Designing a minibinder against a MarR family regulator

An arginine midway along a helix, with further arginines on either side, marks the site considered here on a MarR family DNA-binding transcriptional regulator from Micromonospora. The binder is an 80-residue miniprotein. All structures and binding effects that follow are inferred by computation, not observed.

Target sequence: MSDGVARDLRLVVGRLARRLRQLHAAEHEGDRTSFIELGVLTRLVREGPSSPTRLAAGERVTSQAVTAAVSELVHRGHLRRRPDPDDGRRVLVEVTDTGRAALHAREQVLGDRLAHVVAGLTAAERTHLASVIPLLEKVADEL

Starting binder: MLLLEIKYAEDGVLAIIDLRRDEDGNEKWFIDVYLLGEGATEEDEPLAQPVEIVAVSGYTEEQAKELAKELVKEVIEALQ

This is the structural model for those sequences.
């Protein structure tokens, strides 16, 4: 039944994504990736400089939580603060080149580890996997 | 290699606690924390990106569970 295939696909994709993120974390043992920090960094890269108030609204968290996340990212050199040119009473937060590089490196680590696992499959397994990739792309496009 | 998996849910936040052994025989705990909203249960398998991932070595199962509970608490507190 198509419901069973759809359910299995959802579960497998979720498990695969989780494992890839775990592998990224293993390179930084002891490090913690705060959900607020990741959301703030990702949003700033995508949308440009923003205020802590707008970031809190966008991430659906308190202003205090955003302030703490921003302070930690500034301390690590991933973000910096600057005055808002349109309102000198406000502060804007923006991503640094180091922060951009850190986000891109995370993406590269995920890709490299996946390639390593695929290289360990048998030739038959790789052939089967390759044959379903276009189907997965079609599913993704029509969602 | 996955050796053990424990799920813990509280107030819409789910932690998945995995013990894995690598090719060299080293064991690590991975704790993924997800914000799923009301109705989240230990039976969920999330598609969403985790809001936090921690990797630690040398923990007992009890220590890993306690760390997961602390991380979940931190996420709940950040939402309030």
């Amino acid at each position: 039944m198509s419901d069973g295939v759809a359910r299995d696909l959802r579960l497998v994709v979720g498990r695969l994504a989780r494992r890839l993120r775990q592998l990224h974390a293993a390179e930084h043992e002891g490090d913690r990736t705060s959900f607020i920090e990741l959301g703030v960094l990702t949003r700033l890269v995508r949308e440009g400089p923003s205020s802590p108030t707008r970031l809190a609204a966008g991430e659906r968290v308190t202003s205090q939580a955003v302030t703490a996340a921003v302070s930690e990212l500034v301390h690590r050199g991933h973000l910096r603060r600057r005055p808002d040119p349109d309102d000198g009473r406000r502060v804007l937060v923006e991503v640094t080149d180091t922060g951009r590089a850190a986000l891109h490196a995370r993406e590269q680590v995920l890709g490299d580890r996946l390639a390593h696992v695929v290289a360990g499959l048998t030739a038959a397994e790789r052939t089967h996997l390759a044959s379903v990739i276009p189907l997965l792309e079609k599913v993704a496009d029509e969602l | 290699m996955l050796l053990l998996e424990i799920k813990y849910a509280e107030d819409g936040v789910l932690a998945i606690i995995d013990l894995r052994r690598d090719e060299d025989g080293n064991e690590k705990w991975f704790i993924d924390v997800y914000l799923l909203g009301e109705g989240a249960t230990e039976e969920d398998e999330p598609l969403a990106q985790p809001v936090e991932i921690v990797a630690v070595s040398g923990y007992t199962e009890e220590q890993a569970k306690e760390l997961a509970k602390e991380l979940v608490k931190e996420v709940i507190e950040a939402l309030q």

Each round alters the parent sequence, the best design so far, and is compared with it. The starting binder has no reliably modelled position on the target.

With the binder's Leu71→Tyr, affinity will probably stay about the same. The new ring, on the binder's helix, lies against target Arg32, but this brings no clear advantage and the change is not kept.

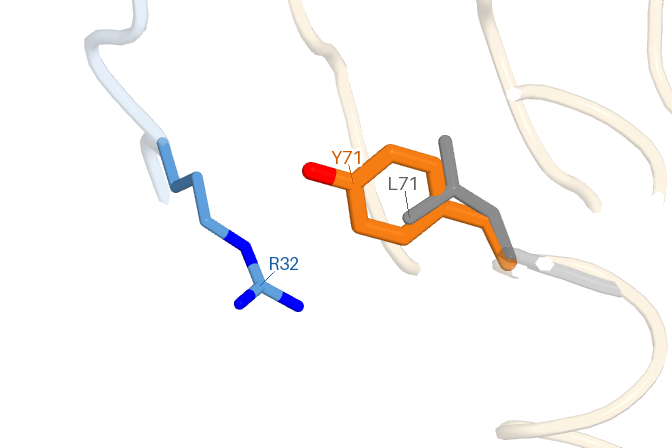
Leu71→Tyr beside target Arg32, with the old binder overlaid on the new pose, the old side chain gray, the new one orange and target residues blue. The close-ups each come from a single predicted structure, whose polar contacts are dashed; some don't hold up in repeat predictions, and the text doesn't count them.

Pairing Glu52→Lys with Leu71→Tyr gives essentially unchanged predicted binding. The charge reversal falls in the binder's fourth strand, but the placement remains too uncertain to interpret, and the parent sequence stands.

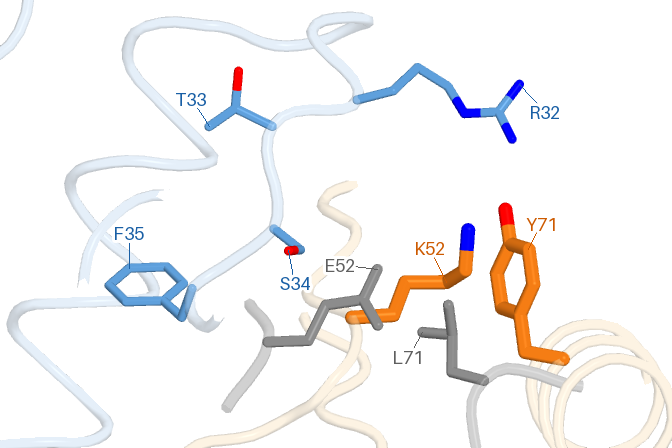
Glu52→Lys and Leu71→Tyr, with target Arg32, Thr33, Ser34 and Phe35.

The predicted consequence of Glu5→Phe with Ala55→Gly is weakened binding, and both are dropped. No dependable contacts explain this, though losing an acid from the first strand could be costly against so basic a site, and glycine may loosen the fourth.

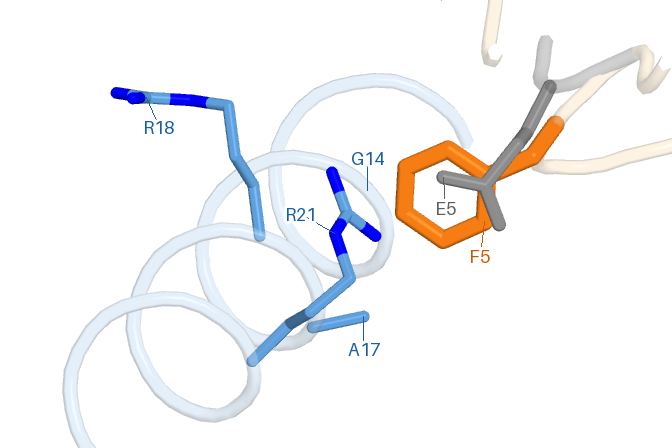
Glu5→Phe near target Arg18 and Arg21, with the old binder overlaid on the new pose.

Together, Ile53→Tyr and Ser57→Tyr are expected to weaken the complex. They add bulky rings to the fourth strand and the following loop, but without a settled pose the cause is unclear. Neither is retained.

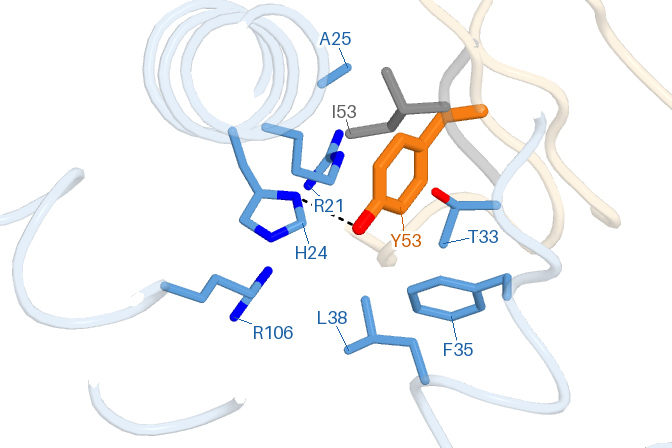
Ile53→Tyr among target Arg21, Ala25, Thr33 and Phe35.

Under Arg20→Gln and Asp32→Asn, modelled affinity hardly moves. Neutral amides replace opposite charges on the binder's second and third strands, the docking stays unresolved, and the starting design remains the parent sequence.

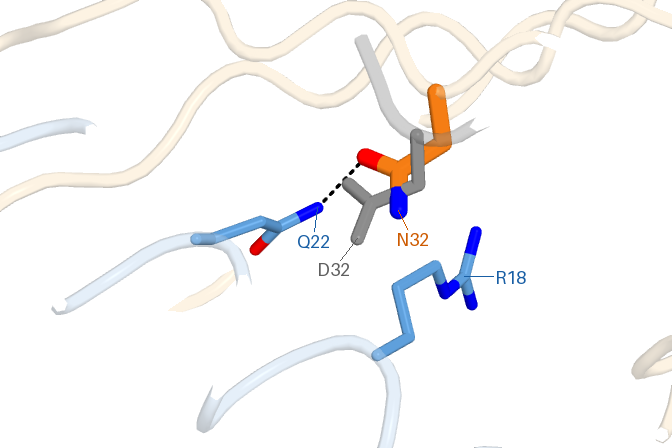
Asp32→Asn with target Arg18 and Gln22.

If Lys28→Arg and Phe30→Asp are made together, affinity will probably decrease. The third strand keeps a positive charge and trades an aromatic ring for an acid, but no trustworthy pose shows which matters. The pair is discarded.

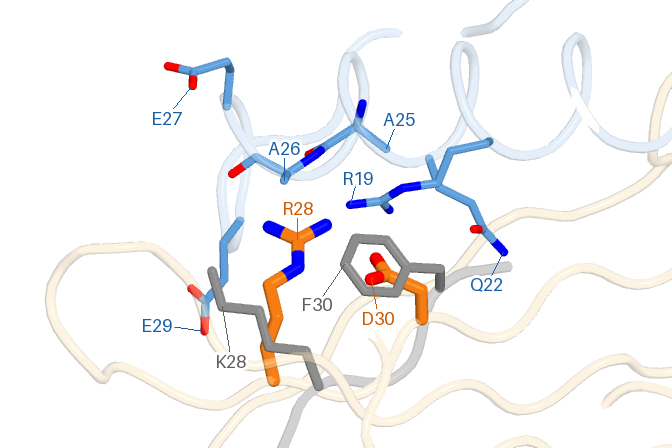
Lys28→Arg and Phe30→Asp near target Gln22, Ala25, Ala26 and Glu29.

Modelling Glu43→Asp with Pro46→Ala suggests far better binding. The binder now takes a definite position, with Ala46 against target Arg10 and Asp43 just grazing target Leu11. Both lie in the acidic loop before the fourth strand. Removing proline's backbone constraint may let this loop fit the arginine-rich helix, although the effects of the two changes cannot be separated. Both enter the parent sequence.

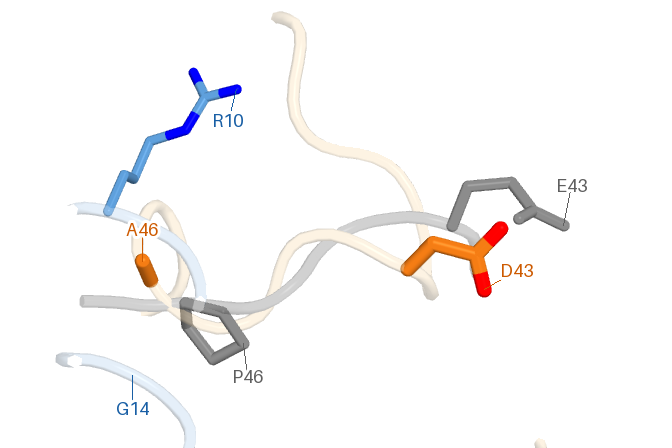
Pro46→Ala and Glu43→Asp with target Arg10 and Gly14.

For Asp32→Asn with Gly37→Pro, the computed consequence is strengthened binding. Like the aspartate, binder Asn32 rests on target Arg18 and hydrogen-bonds to target Gln22, but it gives up the salt bridge to target Arg21, with which binder Tyr34 also loses contact. Loop position 37 only brushes target Arg60, before and after. These contacts do not explain the gain, which might reflect proline stiffening the loop. Both changes are carried forward.

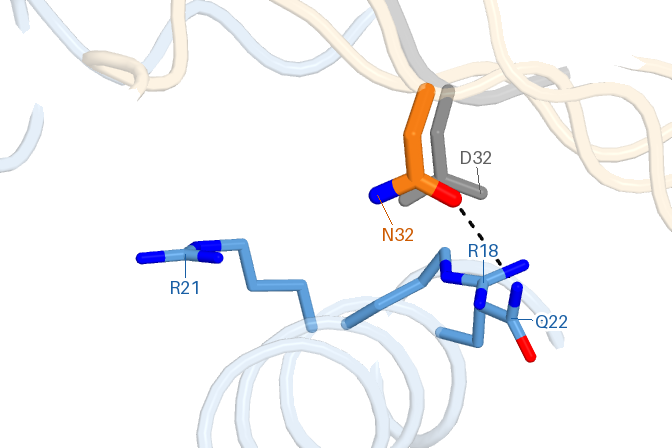
Asp32→Asn with target Arg18, Arg21 and Gln22.

Val54→Ala with Leu71→Pro is expected to leave the complex about as stable. Binder Ala54 still meets target Arg32 but no longer Gly30, and Pro71 scarcely reaches the arginine that leucine leaned on. New hydrogen bonds from the binder's C-terminal end to target Glu59 and Thr62 may compensate. The parent sequence is unchanged.

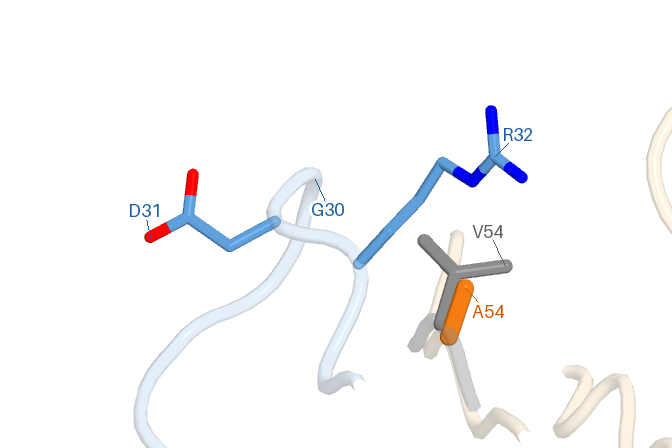
Val54→Ala with target Gly30, Asp31 and Arg32.

Under Phe30→Gln and Glu45→Gln, predicted affinity falls sharply. In the parent sequence, binder Phe30 covers target Gln22, Ala25 and Ala26, while binder Glu45 lies over target Gly14 and Arg18, forming a salt bridge with the latter. The variant has no credible pose and is set aside. Losing either the nonpolar cover or the charge pair could be responsible.

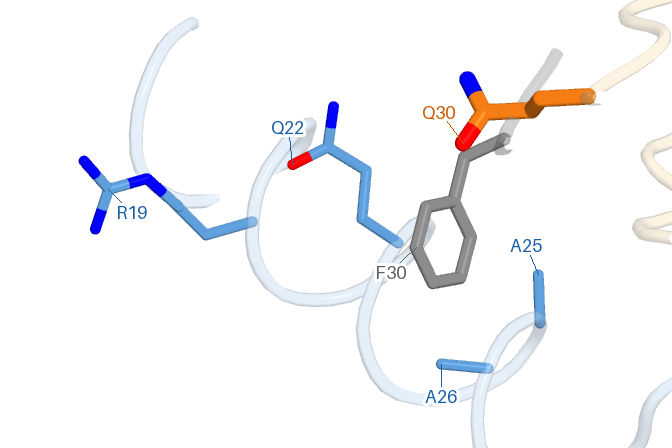
Phe30→Gln with target Arg19, Gln22, Ala25 and Ala26.

With Ile53→Val, affinity will probably increase. The smaller binder residue keeps its backbone hydrogen bond to target Thr33 and its packing on Thr33 and Phe35, but withdraws from Arg21, Gln22 and Ala25. Elsewhere, binder Lys28 gains a salt bridge to target Glu29, and binder Leu47 and Gln49 engage target Arg60. Valine favors strand geometry, and having one carbon fewer may let the binder seat more comfortably. It joins the parent sequence.

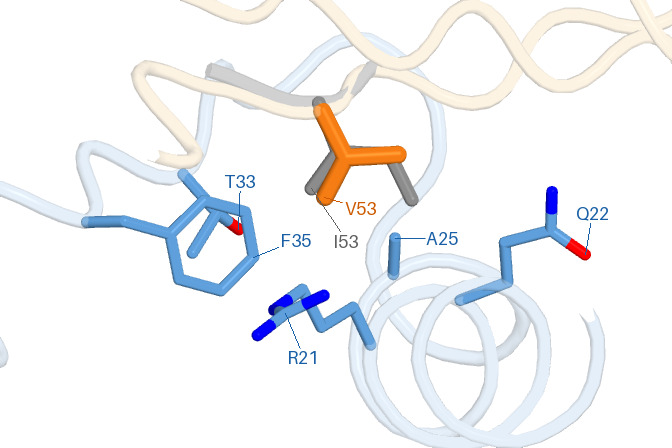
Ile53→Val among target Arg21, Gln22, Ala25, Thr33 and Phe35.

Evaluating Val51→Leu with Val54→Asn suggests much poorer binding. Binder position 51 keeps its backbone bond to target Phe35, and position 54 still touches target Arg32 but leaves Gly30. Alanine lost that glycine contact too without an overall penalty, so it is an unlikely explanation alone. Replacing both strand-favoring valines may disturb the fourth strand, and the binder's Leu47 and Gln49 do release target Arg60. Neither change is kept.

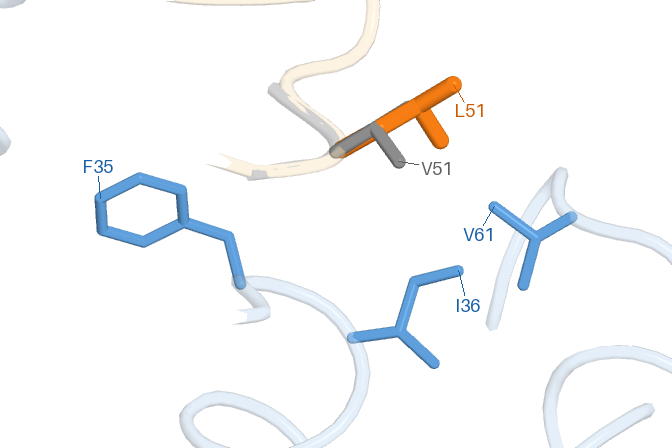
Val51→Leu with target Phe35, Ile36 and Val61.

The expected consequence of Phe30→Leu with Glu52→Phe is greatly weakened binding. Binder Leu30 only skims target Ala25, where the ring rested on Gln22 and Ala26, and Phe52 cannot reproduce the glutamate's salt bridge with target Arg32. The binder shifts, breaking the bridge from its Glu5 to target Arg18 and the hydrogen bond from its Asp18 to target Gln22. Either change could start this displacement, and both are dropped.

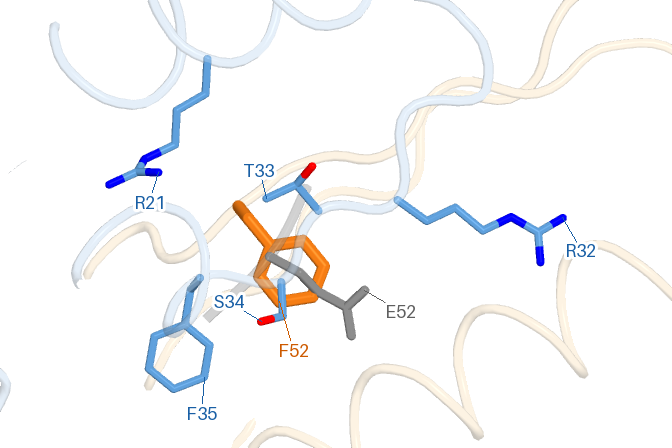
Glu52→Phe near target Arg21, Arg32, Thr33 and Phe35.

Leu2→Gln with Glu45→Gln is expected to weaken the complex greatly. Binder Leu2, in the first strand, has no consistent target contact, and its replacement barely reaches target Arg18. Binder Gln45 offers that arginine a hydrogen bond in place of a salt bridge and leaves target Gly14. The lost charge is the likelier cause, though it is not tested alone. The parent sequence stands.

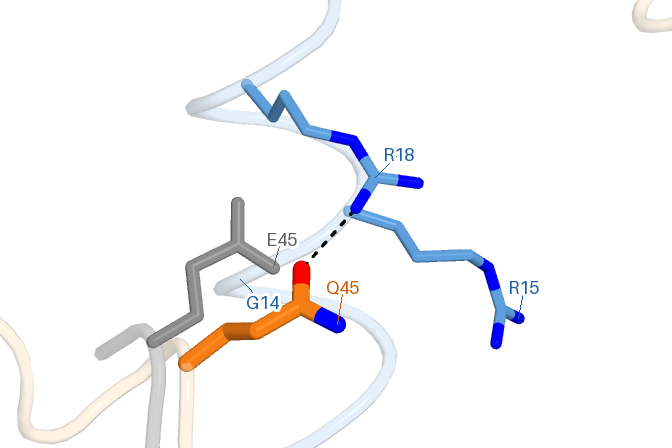
Glu45→Gln with target Gly14, Arg15 and Arg18.

Under Ala48→Leu, computed affinity drops steeply. The binder's loop alanine only lightly touches target Arg60, and leucine makes no lasting contact. Yet binder Leu47 loses its hydrogen bond to Arg60, and binder Val53 loses its backbone bond and packing with target Thr33. The extra bulk probably reshapes the loop and unseats the adjoining strand, so alanine stays.

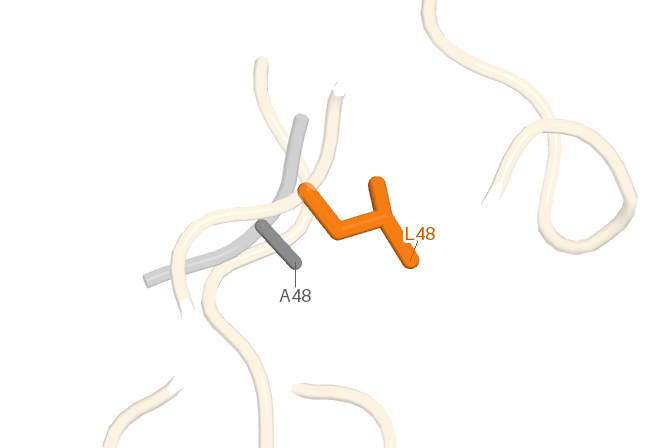
Ala48→Leu, with no target residue close enough to be drawn.

If Glu45→Asp and Ser57→Arg are combined, affinity will probably decrease greatly. Binder Asp45 keeps the charge but hardly reaches target Gly14 and Arg18, and the salt bridge disappears. Binder Arg57 turns serine's hydrogen bond with target Glu29 into a salt bridge, while binder Lys28 loses its own bridge to that residue. A shortened acid and competition for Glu29 are both plausible causes, and neither change is retained.

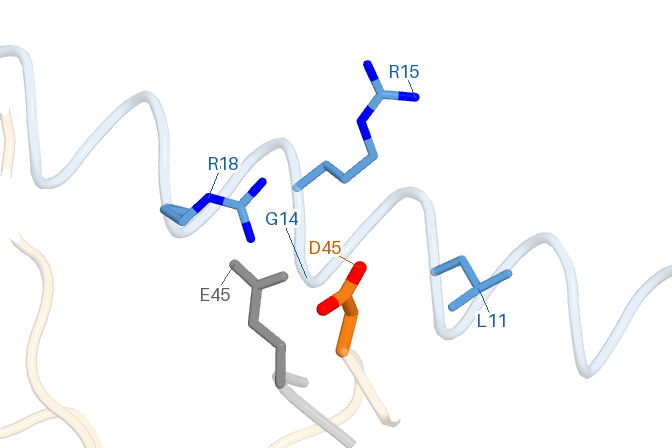
Glu45→Asp with target Leu11, Gly14, Arg15 and Arg18.

The best design therefore carries Asp32→Asn, Gly37→Pro, Glu43→Asp, Pro46→Ala and Ile53→Val. It has a confidently modelled interface and is predicted to bind far better than the starting design.

Final binder: MLLLEIKYAEDGVLAIIDLRRDEDGNEKWFINVYLLPEGATEDDEALAQPVEVVAVSGYTEEQAKELAKELVKEVIEALQ

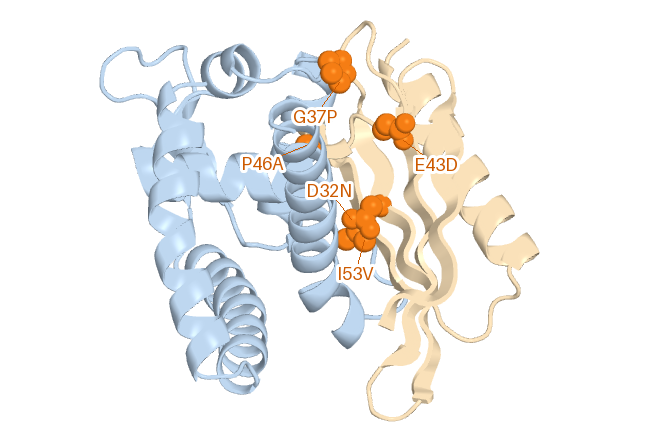
The whole final complex, with the target pale blue, the binder pale orange and side chains that differ from the start as orange spheres.

The predictions favor a binder that meets this target's arginines with well-placed acids. Binder Glu5, Asp18 and Glu45 surround target Arg18, binder Asp44 pairs with target Arg10, and binder Glu52 and Glu74 pair with target Arg32. Position 45 appears to need both the charge and the reach of glutamate, although it was only changed alongside other residues. Not every acid is required, since neutral Asn32 serves in the binder beside target Gln22.

The models also favor a fourth strand that bonds backbone to backbone, through binder Val51, Val53 and Ala55, with target Phe35, Thr33 and Gly30. Compact nonpolar side chains suit it, with valine preferred to isoleucine at 53. The preceding loop fares best with alanine at 46 and 48, while binder Phe30 lays an aromatic ring on target Gln22 and Ala26, and binder Lys28 pairs with target Glu29. The predictions argue against bulk at binder position 48 and, less conclusively because the changes came in pairs, against replacing Phe30, shortening or neutralizing Glu45, or exchanging both Val51 and Val54 for residues less suited to a strand.